Designing a small helical binder for mycothiol acetyltransferase

The site on mycothiol acetyltransferase posed a problem of mixed chemistry. It combined two helices, a short strand and several loops, and placed arginines and glutamates beside nonpolar side chains and glycines. A binder had to accommodate both kinds of charge while fitting against stretches that offered little but backbone.

The target sequence was: MTFHDRMTPMELALTDGSTCVVREAVASDLESIVALLADDQLGATRESVENMDGYRTAFEDISSDPRNVLVVVVHGDEVVGTLQSTVIPGLARGGALRAQIEAVRVAATWRSRGLGGALIEWAIEEATRRGCALVQLTSDSRRVDAHRFYTRLGFTASHVGFKKAIGTTH

The starting binder, a 79-residue miniprotein, was: MDEKTAKRMIIMLGDPDASDADVIAAIRSMDSEEAGRIVFERLQEARDGNRGNPEIVAGIDALLDALVERFPELRKERR

A model of the two together, with the target as the first chain:
């Protein structure tokens, strides 16, 4: 695998037969991505489009990291979904690569069309192409409804996530 | 083999905004036994991976039940 390997834009078919395109995010997508993060009940308490400086810095870090990919789903000029995937090397499991999925969002007007499932299925396929043996994610414990859908896609609810806030400057 | 039909059902399974009633209705209206078999096997694998969680198993079992009702030959393959 070369460090210049970029993902090719790809069509996603939805439950009604319509299609969208998943592609790498570019800088001009960033406001739309942050709006998707903020449009969620939990995200509205943590995310805001009013101050983009931190998001721009994070986007630059993501874009410069060959193991990190931030994608958008687009329909025409409209960003309708987003997902971030990180390939994580480790010594455990014989040195197997893992893919960590996070920040999965679907625009409210595009829900109920299978886009969330299509995005997750795409991410599993992408992890396979990148040589990962495992795909993992964590879900906020207050999103109990999401556990059902991930397990239907083959994820095992086998672990508990622990988070501790450290070094907060705001 | 109807891979497109199976794929549409699988992405619907992973859609948190699709009600369980809508998913079950979609299963009941499937026309391809081959697509049904693909979905059935994916759900059995998901069930196996989550055997320790009774609520998850019950939810998957409801979907497997709907598939067997739609395609009775799958009953023999039920784990």

All structures and outcomes described here were predicted by computation, and none was checked by experiment. Each trial made one or more swaps in the template, the best design up to that point, and was compared with it. Swaps always refer to binder residues.

The first trial evaluated I11M/L13V/N50S, and the result was a looser predicted binder than the template. In the binder's first helix, I11 had rested against target L14, T15, G114, G117 and A118, while L13 grazed F149 and R152. In the third helix, N50 had hydrogen-bonded to the backbone of target F155 and A157, which the shorter serine might not reach. The variant could not be placed reliably, so its new contacts were unknown.

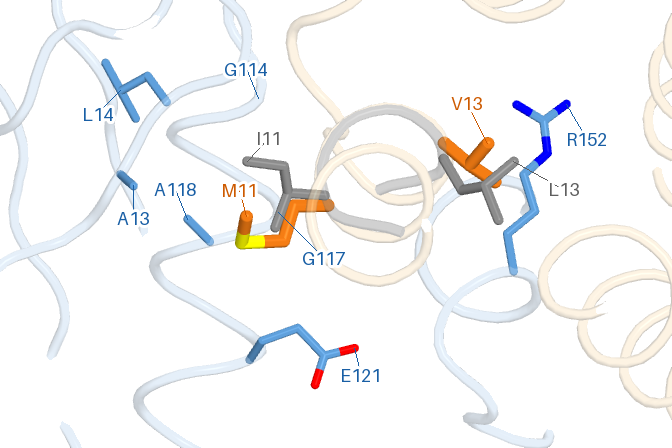
I11M and L13V near target L14, G117, A118 and R152, with old side chains in gray, new ones in orange and target residues in blue. Here and below, any dashes link polar atoms that lie close in one sampled model; the text follows the consensus of the predictions, so the two can differ.

After G49E/L63I, the predicted affinity was lower. The backbone of binder G49 had hydrogen-bonded to target T156, and L63, in the fourth helix, had touched target R152. No dependable complex emerged to show whether the added charge or the altered branching was responsible.

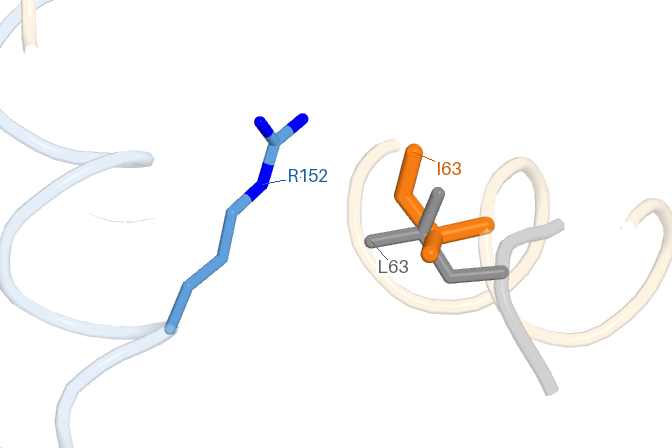
L63I beside target R152.

In the computational screen, I11E/D15E was predicted to weaken binding greatly. Binder D15, in the loop after the first helix, had hydrogen-bonded to the backbone of target R113 and G114. A longer acid might have overshot those partners, and E11 put a charge where a hydrocarbon had fitted. With the binding mode uncertain, both explanations remained inferences.

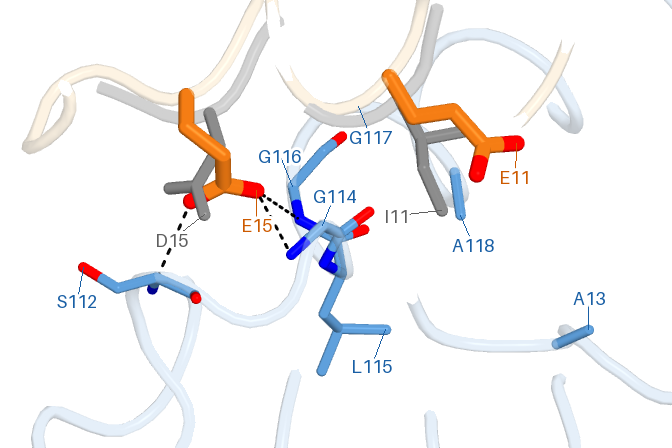
I11E and D15E near target S112, G114, G117 and A118.

Next came I10V/L13N/P16S, which gave a much looser modelled binder. Binder I10 had leaned on target E121, and the loop residue P16 on F149. The swaps removed nonpolar surface and the rigidity of proline together, and no trustworthy placement was found to separate these effects.

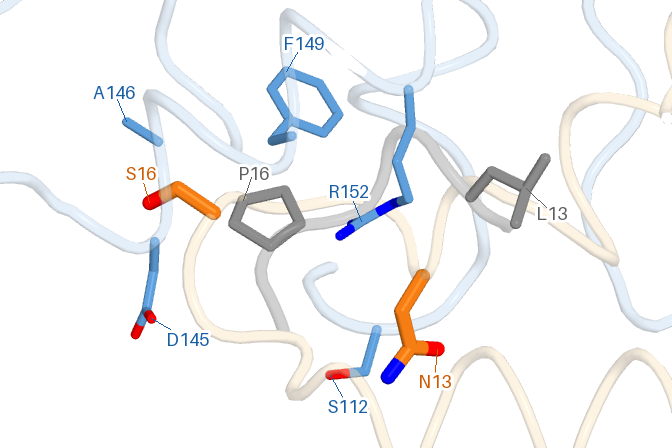
L13N and P16S near target F149 and R152.

With R42K/G49A/N50R, the expected affinity fell sharply. Binder R42, in the third helix, had formed a salt bridge with target E121. Lysine kept the charge but shortened its reach, while R50 replaced a compact backbone-binding amide with a long cation. The complex was too uncertain to apportion blame.

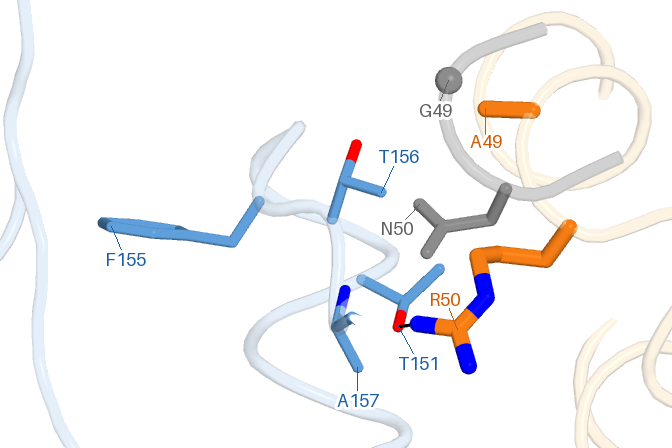
G49A and N50R near target T151, F155, T156 and A157.

L13D/I56Y was predicted to weaken binding severely. Binder I56, in the fourth helix, had lain against target T151. Tyrosine may have crowded that spot, or aspartate may have been a poor neighbor for target F149, but the model offered no firm arrangement to examine.

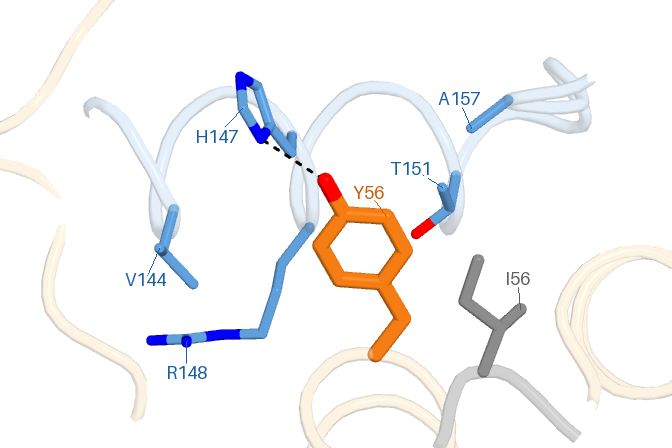
I56Y near target H147, R148 and T151.

The next trial evaluated I11Y/A18M, and the predicted binder was tighter than the template. Y11 gave up isoleucine's contacts with target L14 and T15, kept G114, G117 and A118, and reached E121. Glycine and alanine leave a helix surface open, which plausibly suited a flat ring. In the binder's loop, M18 pressed against target S112, which alanine had only brushed, and its backbone hydrogen-bonded to R148. Either swap could have supplied the gain, and both entered the template.

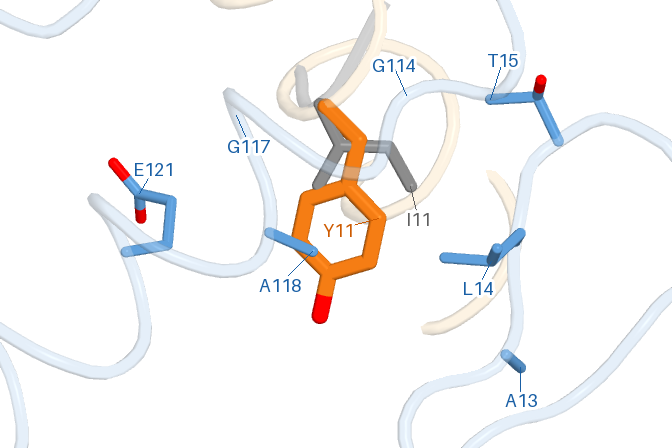
I11Y near target G114, G117, A118 and E121.

After G14F, the computed affinity was much lower. Binder G14, at the end of the first helix, had made a backbone-to-backbone hydrogen bond with target G117. The variant had no reliable placement, but the single swap suggested that so close an approach left no room for a large side chain.

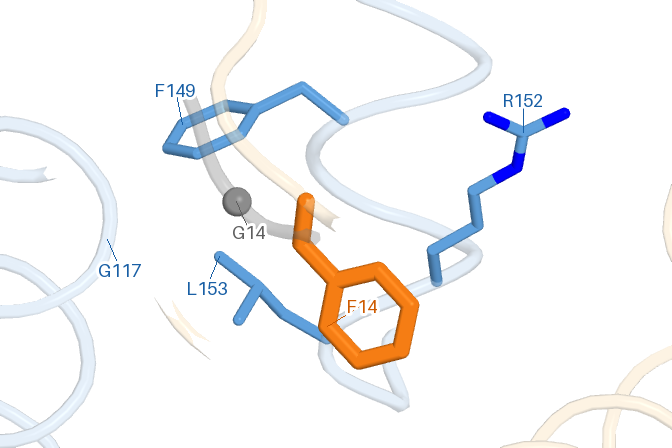
G14F among target G117, F149, R152 and L153.

The screen predicted that D17E/N50Q would weaken binding. Each swap added one methylene group. In the binder's loop, E17 still touched target R111 and S112 but lost the backbone hydrogen bond to S112. Q50 kept its hold on target T151 and F155 but lost the bond to A157. The shorter side chains seemed to fit better, although their contributions could not be separated.

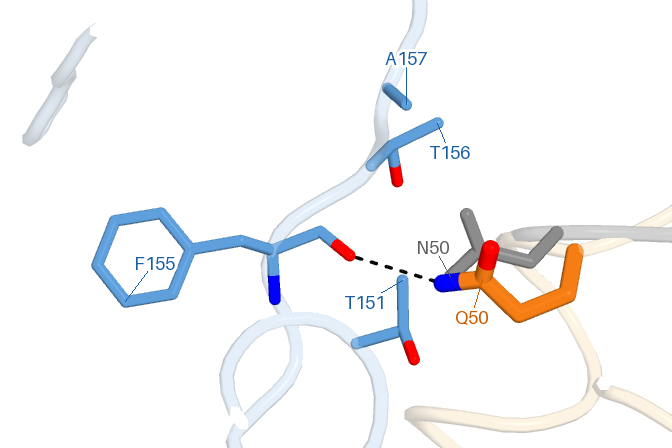
N50Q near target T151, F155 and A157.

D17G, evaluated alone, produced a looser predicted binder. Glycine preserved the backbone hydrogen bond to target S112 but gave up the packing against R111 and S112, and a new contact between binder D15 and S112 did not compensate. The aspartate side chain therefore appeared useful, perhaps also by limiting the loop's flexibility.

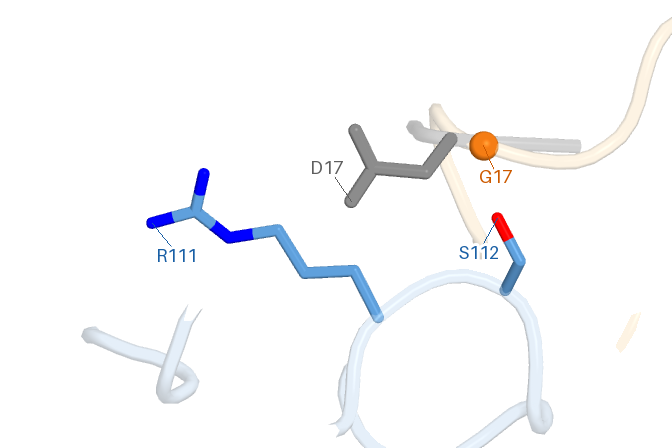
D17G beside target R111 and S112.

Following G14V/G49Q, the modelled affinity was lower. V14 met target F149, R152 and L153 in place of glycine's bond to G117, while Q49 only skimmed G154, F155 and T156. Binder L13 gained a hold on target R152, but I10 lost E121 and D15 lost its bond to R113 and its packing against G114. Valine had probably pushed the first helix out of its seat, consistent with the result for phenylalanine.

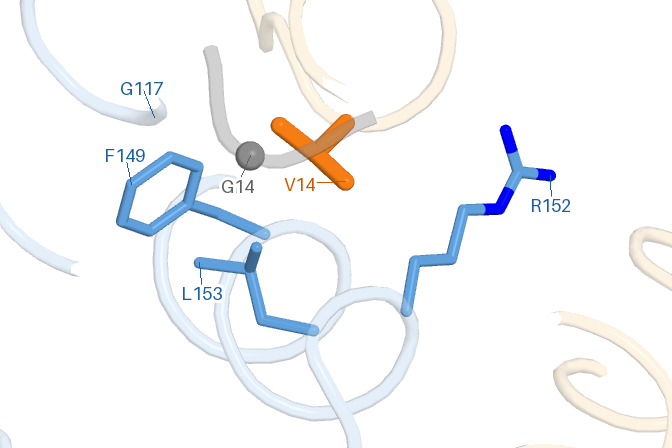
G14V among target G117, F149, R152 and L153.

S19D/D20N/L43Y was predicted to weaken binding markedly. Binder D20, in the second helix, had formed salt bridges with target R148 and R152, which neutral asparagine could not retain. Binder S19 and L43 had made only glancing contact with R148 and R152, respectively. No credible complex showed whether the relocated charge or the bulky tyrosine mattered more.

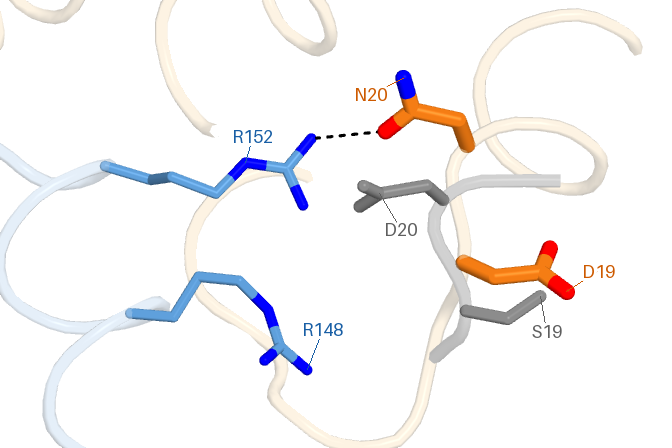
S19D and D20N near target R148 and R152.

The trial of G49V yielded a tighter predicted binder. Valine exchanged glycine's backbone hydrogen bond to target T156 for packing against G154 and T156. Binder L13 also settled against target R152, although N50 lost its bond to A157. A compact nonpolar group apparently covered this loop well enough to outweigh the lost bonds, and V49 joined the template.

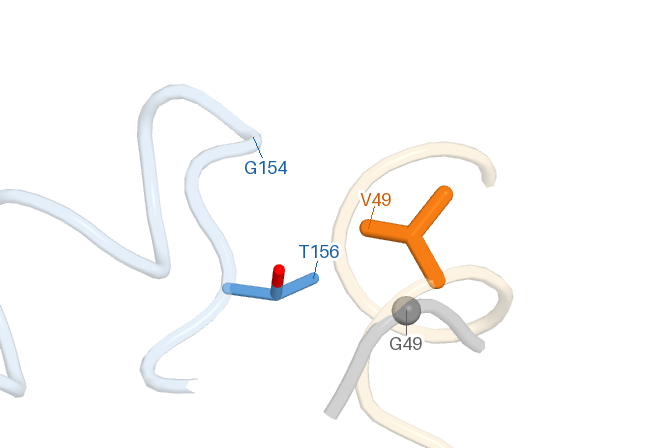
G49V beside target G154 and T156.

After R8S/M18A/I56D, the expected affinity was higher. In the first helix, binder R8 had hydrogen-bonded to the backbone of target L14 and touched T15. S8 bonded to the A13 backbone instead and lay against both L14 and T15. Binder K4 now reached target A13, M12 reached R113, and the L13 backbone bonded to R152, suggesting a closer seating of the helix. D56 kept the contact with target T151, and the restored A18 only brushed S112, so methionine was evidently not essential. All three swaps were carried forward, with the credit undivided.

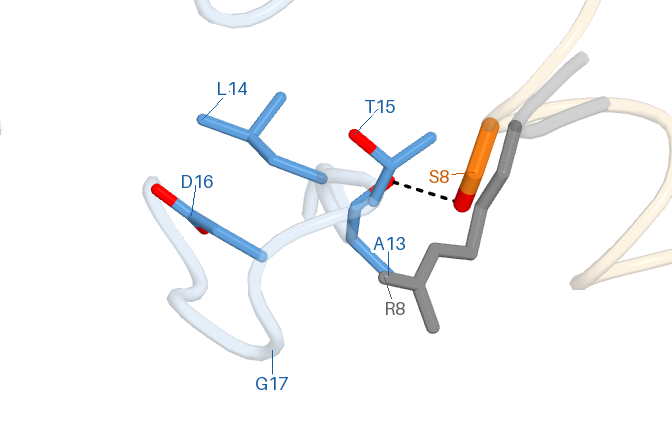
R8S beside target A13, L14 and T15.

In the screen, D15N/L43K was predicted to weaken binding substantially. Binder D15 had been hydrogen-bonding to the backbone of target S112, R113 and G114, and a carboxylate generally accepts such bonds more strongly than an amide. K43 placed a positive charge where leucine had touched target R152. Either could have hurt, and the binder's position was unresolved.

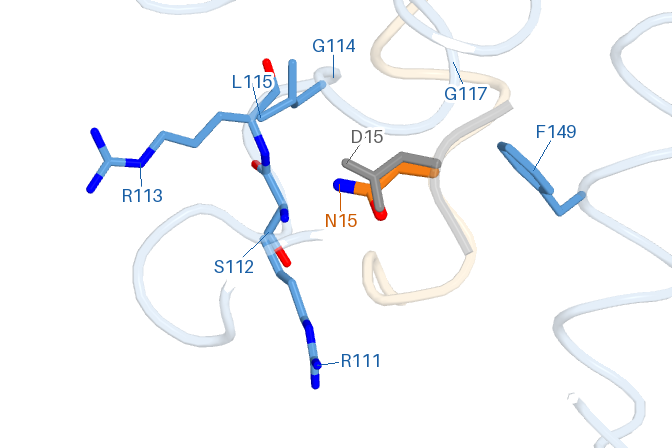
D15N near target S112, R113 and G114.

L43Y was then evaluated alone, and the predicted binder was far looser than the template. Leucine in the third helix had rested on target R152, whereas tyrosine made no lasting contact with the target. Binder R42 gained a bond to the target L153 backbone, but L13 lost its bond to R152. The ring probably disturbed the fit around that arginine, and it may also have contributed to the earlier loss with S19D/D20N/L43Y.

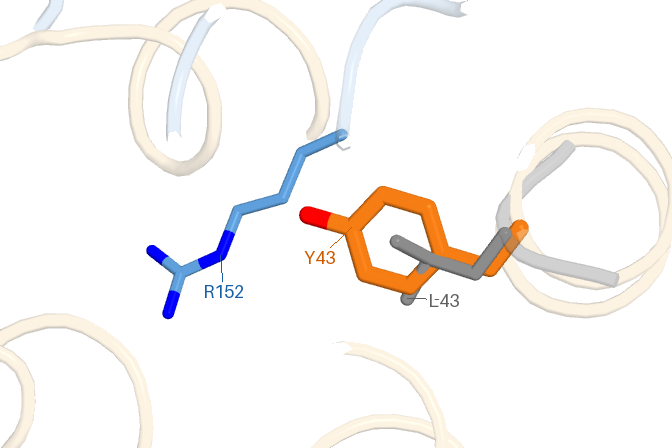
L43Y beside target R152.

After M12F/D15Y, the computed affinity was far lower. The binder shifted on the target: F12 met R152 instead of T15, R113 and G114, and Y15 left the backbone of S112 to G114 for A146 and F149. Binder K7 lost its salt bridge with target E125, and S8 lost A13 and L14. The new aromatic contacts seemed a poor exchange for the original anchoring.

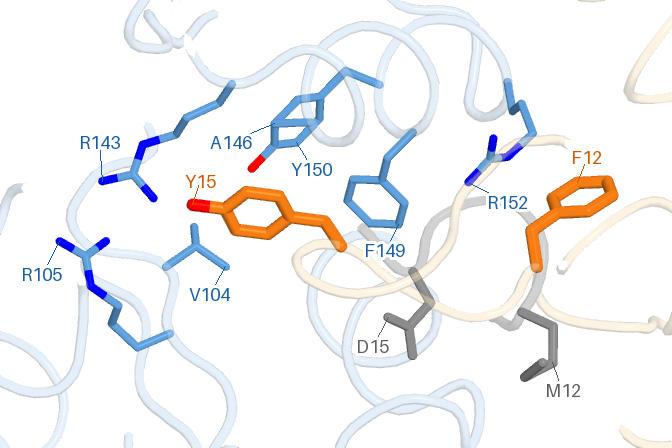
M12F and D15Y near target A146, F149 and R152.

A46S was predicted to leave binding about the same. In the third helix, serine kept alanine's contact with target R152 and added hydrogen bonds to the backbone of R152 and G154, while binder R42 bonded to L153. The cost of stripping water from the hydroxyl may have offset these gains. The template kept its alanine.

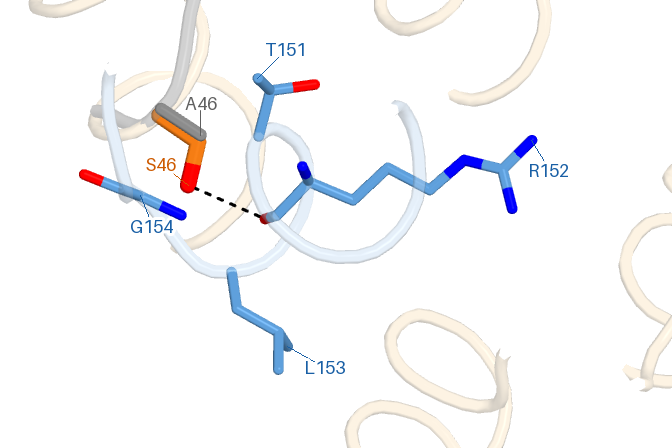
A46S near target R152 and G154.

The best design carried R8S/I11Y/G49V/I56D. It was predicted to bind far better than the starting design, with a confidently modelled interface, and its sequence was: MDEKTAKSMIYMLGDPDASDADVIAAIRSMDSEEAGRIVFERLQEARDVNRGNPEDVAGIDALLDALVERFPELRKERR

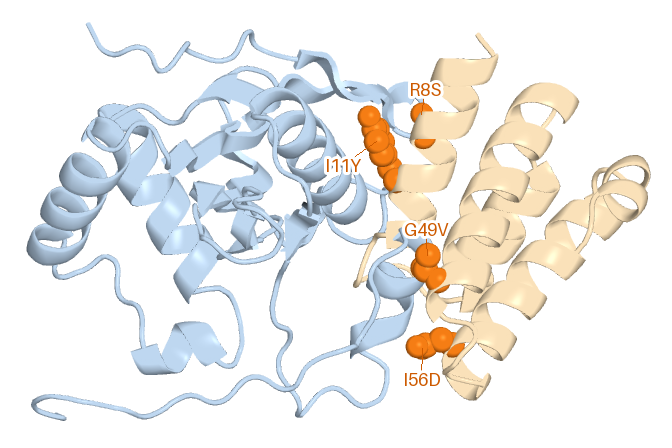
The final complex, with the target in pale blue, the binder in pale orange and the side chains that differ from the start as orange spheres.

For this target, the predictions favored a first helix that lay close to the surface. Binder G14 approached target G117, tyrosine at 11 covered G114 to E121, and serine at 8 met the strand at A13 and L14, although Y11 and S8 were each introduced alongside other swaps. In the following loop, the preferred residues were short acids: D15 against the backbone of target S112 to G114, and D17 against R111 and S112. Complementary charges flanked this core, with binder D20 facing target R148 and R152, R42 facing E121, and K7 facing E125.

Around target R152, the predictions favored aliphatic side chains at binder positions 13, 43 and 63, with either alanine or serine at 46. Valine at 49 and asparagine at 50 suited the target loop around G154 and F155. The clearest things to avoid were bulk at 14, tyrosine at 43 and removal of the side chain at 17. Every variant that replaced D15 also fared much worse, though always in company with another swap. Extra hydrogen bonds alone did not guarantee better predicted binding.